# An antibody Fv against a DUF1934 domain-containing protein

The starting design was an antibody Fv seated across the β-strands of a DUF1934 domain-containing protein from Bacillota. All structures and binding outcomes here were computed by a model, not measured.

Target sequence: MTDVRDNIILYITGLHSTGADNDSVEMIHAGRYFSKNGRHYIKYQESLDDGVVTDNMIKISPGEVEIVRKGPVTTSMLFTIGEKNISYYDTPFGSLMMGIDTSDLCITESESEILVDISYAIEMNGSCATQSHVVIKVIDDEKD

Starting design: VH: QVQLVQSGAEVKKPGSSVKVSCKASGYTSTDDYMNWVRQAPGQGLEWMGRVELDVDVTDYAEKFKKRVTITADKSTSTAYMELSSLRSEDTAVYYCARSTEDSLSFRYWGQGTLVTVSS VL: EIVLTQSPDFQSVTPKEKVTITCSANSANVLVYWYQQKPDQSPKLWVHGASSAESGVPSRFSGSGSGTDFTLTINSLEAEDAATYYCHHSSFFSATFGGGTKVEIK

Predicted structure:
Amino acid sequence: MTDVRDNIILYITGLHSTGADNDSVEMIHAGRYFSKNGRHYIKYQESLDDGVVTDNMIKISPGEVEIVRKGPVTTSMLFTIGEKNISYYDTPFGSLMMGIDTSDLCITESESEILVDISYAIEMNGSCATQSHVVIKVIDDEKD
Amino acid sequence: QVQLVQSGAEVKKPGSSVKVSCKASGYTSTDDYMNWVRQAPGQGLEWMGRVELDVDVTDYAEKFKKRVTITADKSTSTAYMELSSLRSEDTAVYYCARSTEDSLSFRYWGQGTLVTVSS
Amino acid sequence: EIVLTQSPDFQSVTPKEKVTITCSANSANVLVYWYQQKPDQSPKLWVHGASSAESGVPSRFSGSGSGTDFTLTINSLEAEDAATYYCHHSSFFSATFGGGTKVEIK
Repeated sequence: MTDVRDNIILYITGLHSTGADNDSVEMIHAGRYFSKNGRHYIKYQESLDDGVVTDNMIKISPGEVEIVRKGPVTTSMLFTIGEKNISYYDTPFGSLMMGIDTSDLCITESESEILVDISYAIEMNGSCATQSHVVIKVIDDEKD
Repeated sequence: QVQLVQSGAEVKKPGSSVKVSCKASGYTSTDDYMNWVRQAPGQGLEWMGRVELDVDVTDYAEKFKKRVTITADKSTSTAYMELSSLRSEDTAVYYCARSTEDSLSFRYWGQGTLVTVSS
Repeated sequence: EIVLTQSPDFQSVTPKEKVTITCSANSANVLVYWYQQKPDQSPKLWVHGASSAESGVPSRFSGSGSGTDFTLTINSLEAEDAATYYCHHSSFFSATFGGGTKVEIK
């Protein structure tokens, strides 16, 4: 993928297991891409159900993915293969600490596509983790 | 210690273009943006656009998108704002202001460049 | 597009009295910064929305609010606080300013 692209399509598929149920949610966003210092940057906006819009940045490098979300609360989720990372939420009452345990992270790149596959668990203040699986697919739409 | 030094005041005729420079010193980061903000006499602050200093990625305010070009020269740590098809309403002080990806606040400001558009 | 509406446009206030400036967004998803601008000077980053003032900002200044409504408060106005104050929202794609509030000493 070239250094800058104004028209990319971002597919985010979340898969999670709760008891006997398996749910899949796919979201599609238009976004912008740039690269520098061996890292991919994807910027996009997301509209939530209550009319709230968040600004998002996905940073992709070998063995590491970071997702920054700026909205009413700024969050940063850092995924490093085989590691548990601490991330912070800034709230009016101070920082809230979150642990992210990444069990699998696969990044596949081609000329027109970046595919990210993440298996992870989230802990809040040391509580039991919620197991999650997310697939992020970035497609270069500028050929059209 | 970041300092932003802008080019000097300019007087322009309607229909011409102006190019204002903003040289940064003291600090260079891979996640920095140079923003351009103008202020007409007696009026408020108006964001025009910005450029990412290392990769020349730009965002423009819709109002200015067709007339403004913002560029950066990383070899000289200098950003430029060019406004074309000038009108008397473009008479303003033009500021550069530096922000980072982390905060997005405008922490460092240039001294301002007065551009006067008169016939 | 985010629009920030400041109120009031202008205040003339007796020294030592409290000043309250509001900034309202047309969307529920903003984080606001406050700037102070004195005549013939560049704006200065002054207060982060509801969280913290910049280094060197007097303790009489505080920010509060969340969602769509934000307030800058000066608990006891000093002569050097006479200035125009702007709220500001910035995203990964754009930025916008409120219309400003001019504060004068009466």

The prefixes H: and L: mark the binder's heavy and light chains, and unprefixed residues belong to the target. Numbering is sequential along each chain and follows no antibody scheme.

The heavy chain met basic target residues with acids: H:D31 and H:E52 formed salt bridges with K36, and H:D59 with R32 and K43. H:V57 rested against V4 and F34, while CDR-H3 reached K70. The light chain laid two aromatic residues, L:F92 and L:F93, on the strands around K43 and D55. Each mutant was compared with the reference, meaning the best design up to that point.

Mutant 1. H:T30→I replaced a CDR-H1 threonine that only grazed K36 and N37. With this mutation, predicted affinity was roughly preserved, and the reference stayed. The isoleucine lay against K36 and hydrogen-bonded to it through the backbone, while L:N29 lost contact with G71. A new contact does not always bring a net gain.

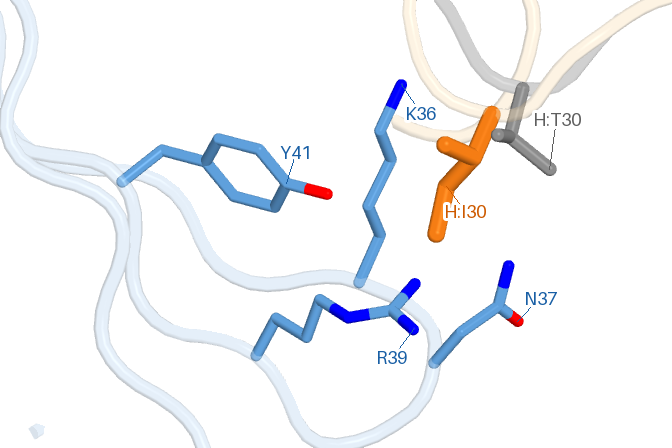
H:T30→I beside K36 and N37, with the old side chain in gray, the new one in orange and target residues in blue. Here and below, any dashes link polar atoms that lie close in one sampled model; the text follows the consensus of the predictions, so the two can differ.

Mutant 2. L:F92→N changed the CDR-L3 residue that sat against D55, N56, M57 and K70 and made backbone hydrogen bonds to K43 and D55. The variant was predicted to bind worse and was dropped. It could not be placed reliably on the target. A small polar amide probably could not replace a ring covering methionine and the hydrocarbon stem of lysine.

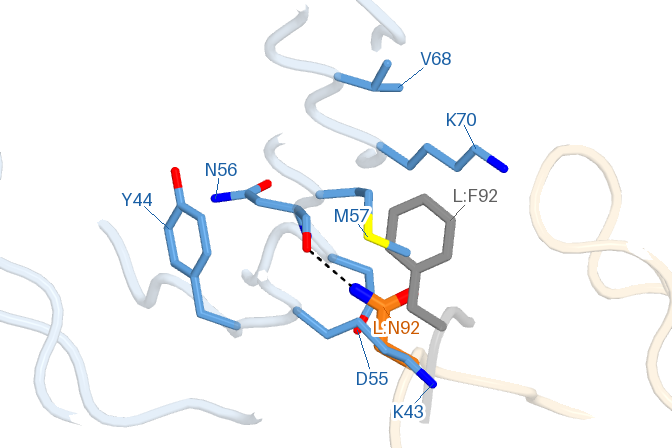
L:F92→N with target residues K43, D55, N56, M57 and K70.

Mutant 3. H:V57→A shortened the CDR-H2 side chain touching V4 and F34. The computed outcome was a gain in binding, and this mutant became the reference. Alanine touched the same residues, so the contacts alone did not explain the gain. Space may have been tight here, letting a methyl group settle more easily than a branched valine.

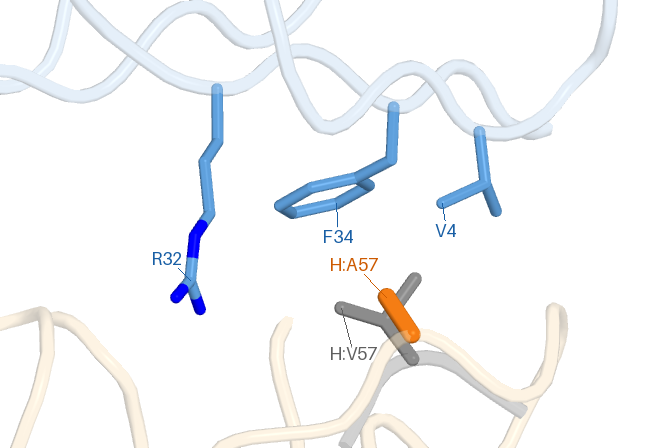
H:V57→A with target residues V4, R32 and F34.

Mutant 4. H:D59→S removed the CDR-H2 carboxylate that paired with R32 and K43. Introduced into the binder, it left modelled affinity about the same and was not kept. Serine hydrogen-bonded to R32, H:A57 also reached R32, and H:Y33 bonded to K43. H:E52 moved its salt bridge from K36 to K43, and H:D31 lost a hydrogen bond to Y41. The neighbours apparently compensated for the missing charge.

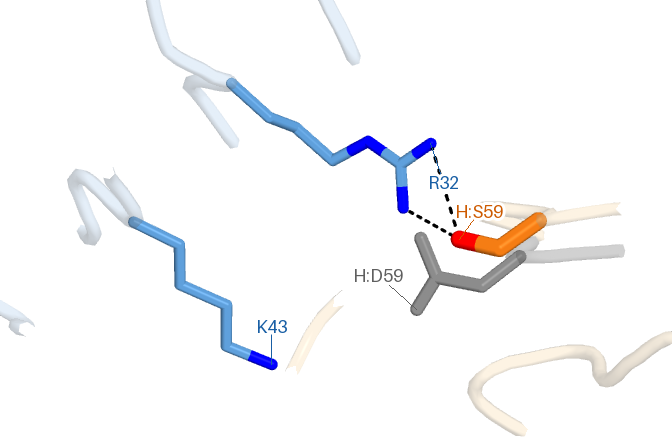
H:D59→S with target residues R32 and K43.

Mutant 5. H:D31→E lengthened a CDR-H1 acid that, in the reference, formed salt bridges with K36 and K59 and both touched and hydrogen-bonded to Y41. Where this change was made, predicted affinity held about level, and aspartate stayed. Glutamate paired with R39 and K59, giving up K36 and Y41. With several basic residues within reach, one set of partners seemed as useful as another.

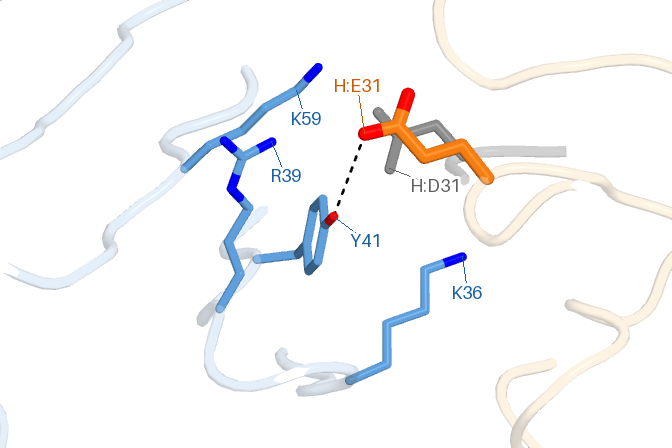
H:D31→E among target residues K36, R39, Y41 and K59.

Mutant 6. H:T30→I/L:F93→K altered the threonine at the fringe of K36 and N37 and the CDR-L3 ring lying across R32, K43, Y44 and Q45. This variant was expected to bind far worse and was discarded. No dependable bound structure emerged. Since H:T30→I had been neutral in the starting design, the lysine was the likelier cause: it removed an aromatic surface and would put a positive charge beside R32 and K43.

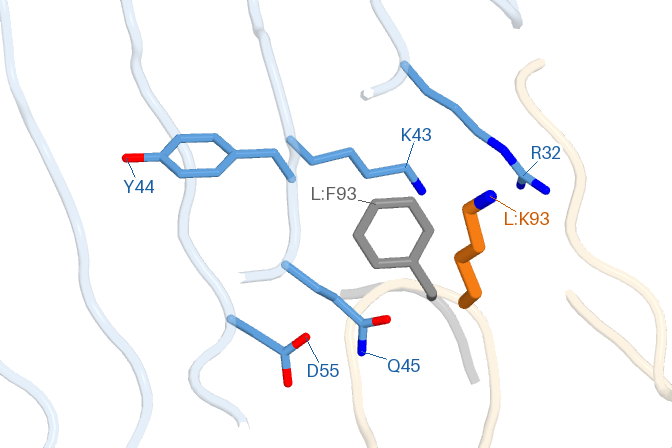
L:F93→K, with the variant laid onto the earlier design's pose, near R32, K43, Y44 and Q45.

Mutant 7. L:S91→T added a methyl group to a CDR-L3 serine that, in the reference, made only glancing contact with Q45 and D55. The result was a gain in predicted binding, and the mutation joined H:V57→A in the new reference. Threonine nestled against D55, plausibly filling a small gap while keeping a hydroxyl suited to polar surroundings.

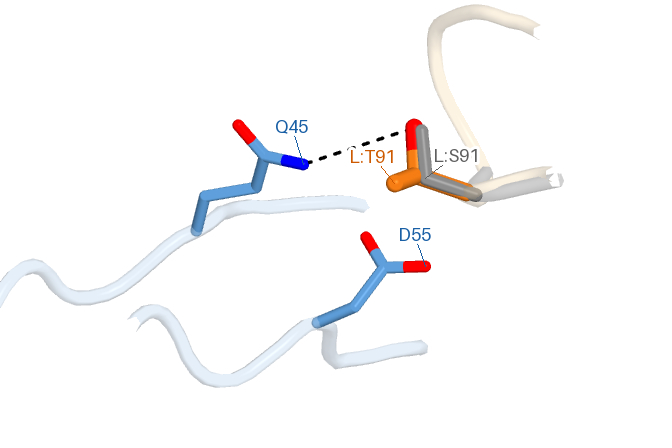
L:S91→T with target residues Q45 and D55.

Mutant 8. H:D59→E/L:F93→L extended the acid bridging R32 and K43 and replaced the ring spanning R32, K43, Y44 and Q45. Together they severely compromised computed affinity, and neither was kept. Glutamate retained its salt bridges and leaned on R32, but leucine no longer reached Y44 or Q45. Elsewhere, H:D31 lost its bonds to K36 and Y41. Loss of the ring would fit mutant 6 as well, although neither mutation was tested alone.

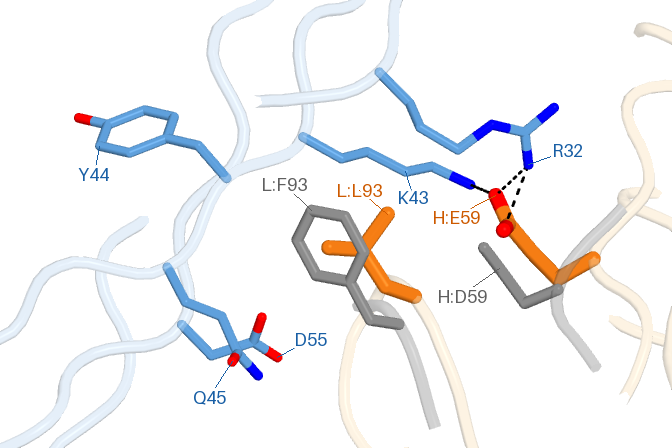
H:D59→E/L:F93→L with target residues R32, K43, Y44 and Q45.

Mutant 9. H:D31→E/H:V55→F changed the acid bonded to K36 and Y41 and a CDR-H2 valine then resting on F34. With both in place, predicted affinity fell steeply, and the reference stood. Glutamate merely brushed Y41. Phenylalanine spread over T2, V4, F34 and K36, while H:E52 and H:A57 lost contact with F34. As H:D31→E had been tolerated earlier, the bulky ring was the main suspect, perhaps because it displaced its neighbours.

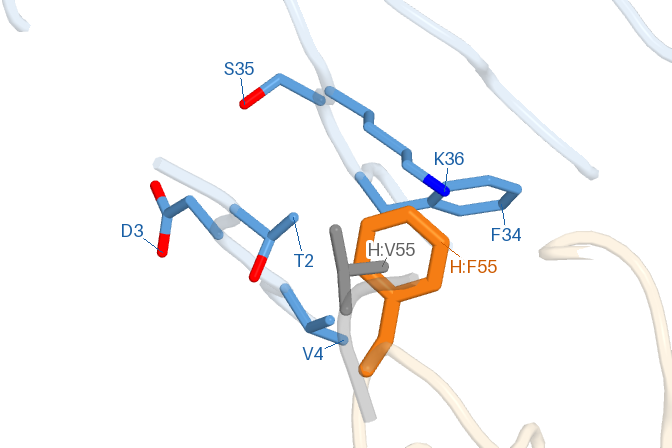
H:V55→F with target residues T2, V4, F34 and K36.

Mutant 10. L:F92→W enlarged the ring set against K43, D55, N56, M57 and K70. The variant bound worse in the prediction and was set aside. Tryptophan kept those contacts and the backbone hydrogen bonds, and added V68, so the contacts offered no clear explanation. Taken with the asparagine result, this suggested a site fitted to phenylalanine's size and nonpolar character.

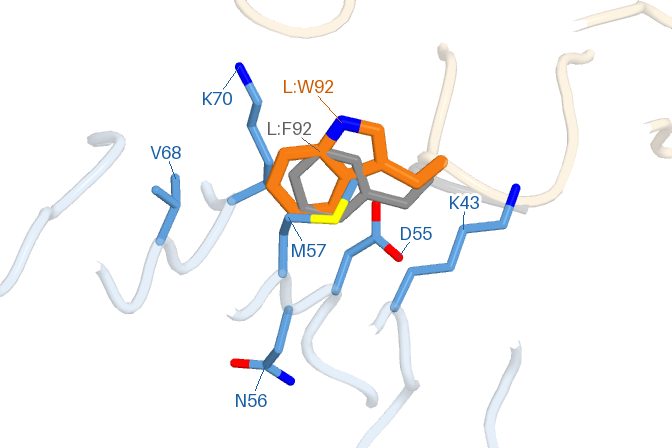
L:F92→W with target residues K43, D55, M57, V68 and K70.

Mutant 11. H:A57→W put the largest side chain where alanine met V4 and F34. The modelled outcome was a large loss of binding, so alanine remained. Tryptophan touched the target's V4, R32, Y33 and F34, while H:D54 lost its packing against K36. Alanine, valine and tryptophan thus fell in order of size, suggesting that bulk here kept CDR-H2 from seating well.

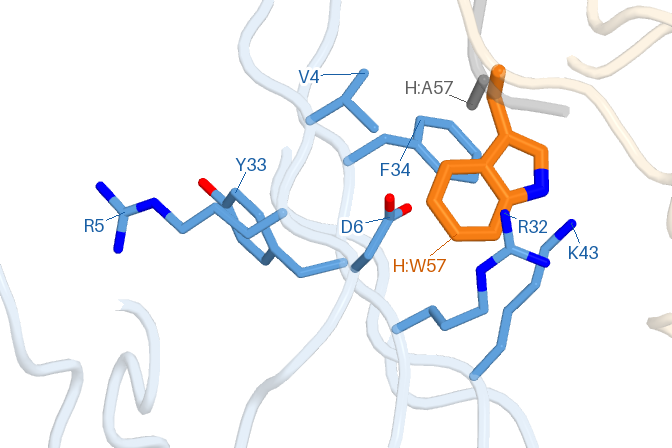
H:A57→W with target residues V4, R32, Y33 and F34.

Mutant 12. H:D54→E/H:E101→I changed a CDR-H2 acid that lay against K36 in a salt bridge and a CDR-H3 acid paired with K59. Introduced together, they improved predicted affinity, and both entered the reference. H:E54 held on to K36 and added a hydrogen bond to N37, while H:I101 traded the salt bridge for packing against Y41 and M57. Nearby, H:Y33 gained a hydrogen bond to K43 and H:T58 lost one to R32. Longer reach and burial of nonpolar surface could each have helped, but their shares could not be separated.

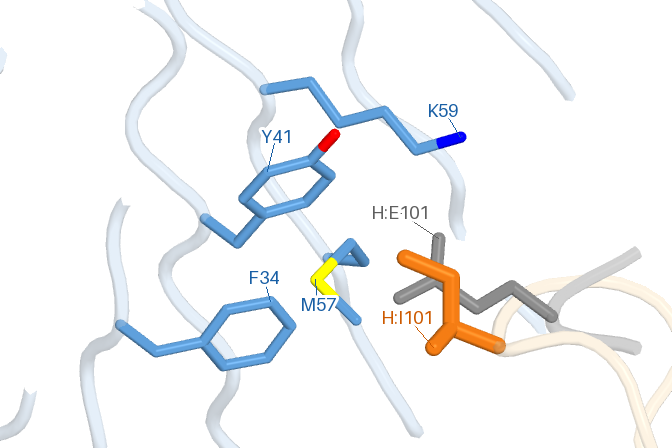
H:E101→I with target residues F34, Y41, M57 and K59.

Mutant 13. H:V55→F/L:F92→W enlarged both the valine now touching V4 and F34 and the ring against K43, D55, N56, M57 and K70. Where both were made, expected affinity dropped sharply, and the reference was unchanged. The binder's placement was too uncertain to read contacts from. Each mutation had appeared in an earlier loss, and excess bulk at either site may have contributed.

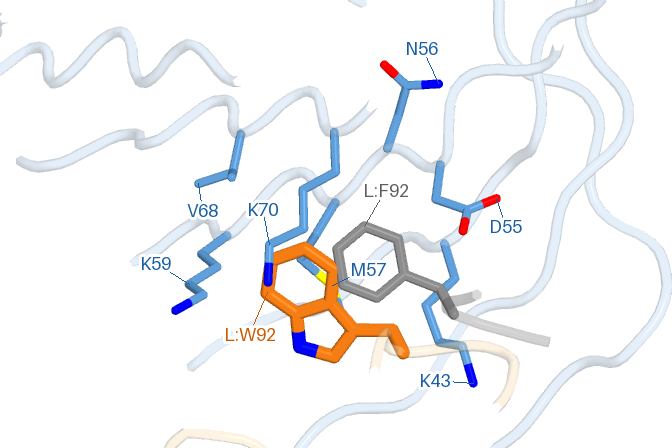
L:F92→W with target residues K43, D55, M57, K59 and K70.

Mutant 14. H:V55→F alone replaced the valine against V4 and F34. The variant was predicted to bind far worse and was rejected. It gave no trustworthy bound arrangement, but it showed that this mutation sufficed for a large computed loss, consistent with the crowding inferred in mutant 9.

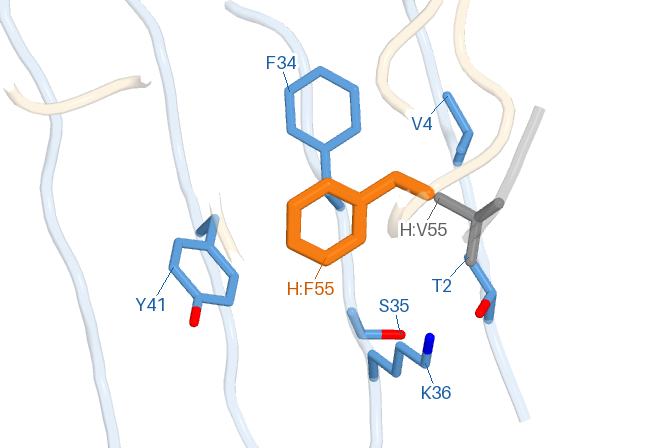
H:V55→F with target residues V4, F34, K36 and Y41.

The best design was mutant 12, carrying H:D54→E/H:V57→A/H:E101→I/L:S91→T. It was predicted to bind far better than the start, and its interface was modelled with confidence.

Final design: VH: QVQLVQSGAEVKKPGSSVKVSCKASGYTSTDDYMNWVRQAPGQGLEWMGRVELEVDATDYAEKFKKRVTITADKSTSTAYMELSSLRSEDTAVYYCARSTIDSLSFRYWGQGTLVTVSS VL: EIVLTQSPDFQSVTPKEKVTITCSANSANVLVYWYQQKPDQSPKLWVHGASSAESGVPSRFSGSGSGTDFTLTINSLEAEDAATYYCHHSTFFSATFGGGTKVEIK

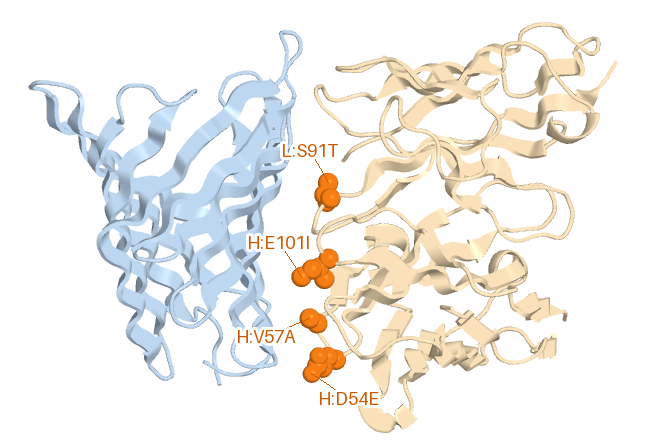
The final complex, with the target in pale blue, the binder in pale orange and side chains that differ from the start as orange spheres.

Against this target, the predictions favored phenylalanine at both L:92 and L:93, covering the strands around K43, Q45, D55 and M57, with threonine beside them at L:91. They favored compact nonpolar residues facing V4 and F34: valine at H:55 and alanine at H:57.

Around these contacts, acids met the target's positive charges, with H:31, H:52 and H:54 at K36, H:59 at R32 and K43, and H:102 at K59. This network had some slack, accepting glutamate at H:31 or serine at H:59 as single changes. Glutamate at H:54 and an isoleucine at H:101, against Y41 and M57, were favored as a pair.

The predictions argued against large rings at H:55 or H:57, asparagine or tryptophan at L:92 and, less directly, lysine or leucine at L:93. Side chains that fitted the available space fared better than those that simply touched more of the target.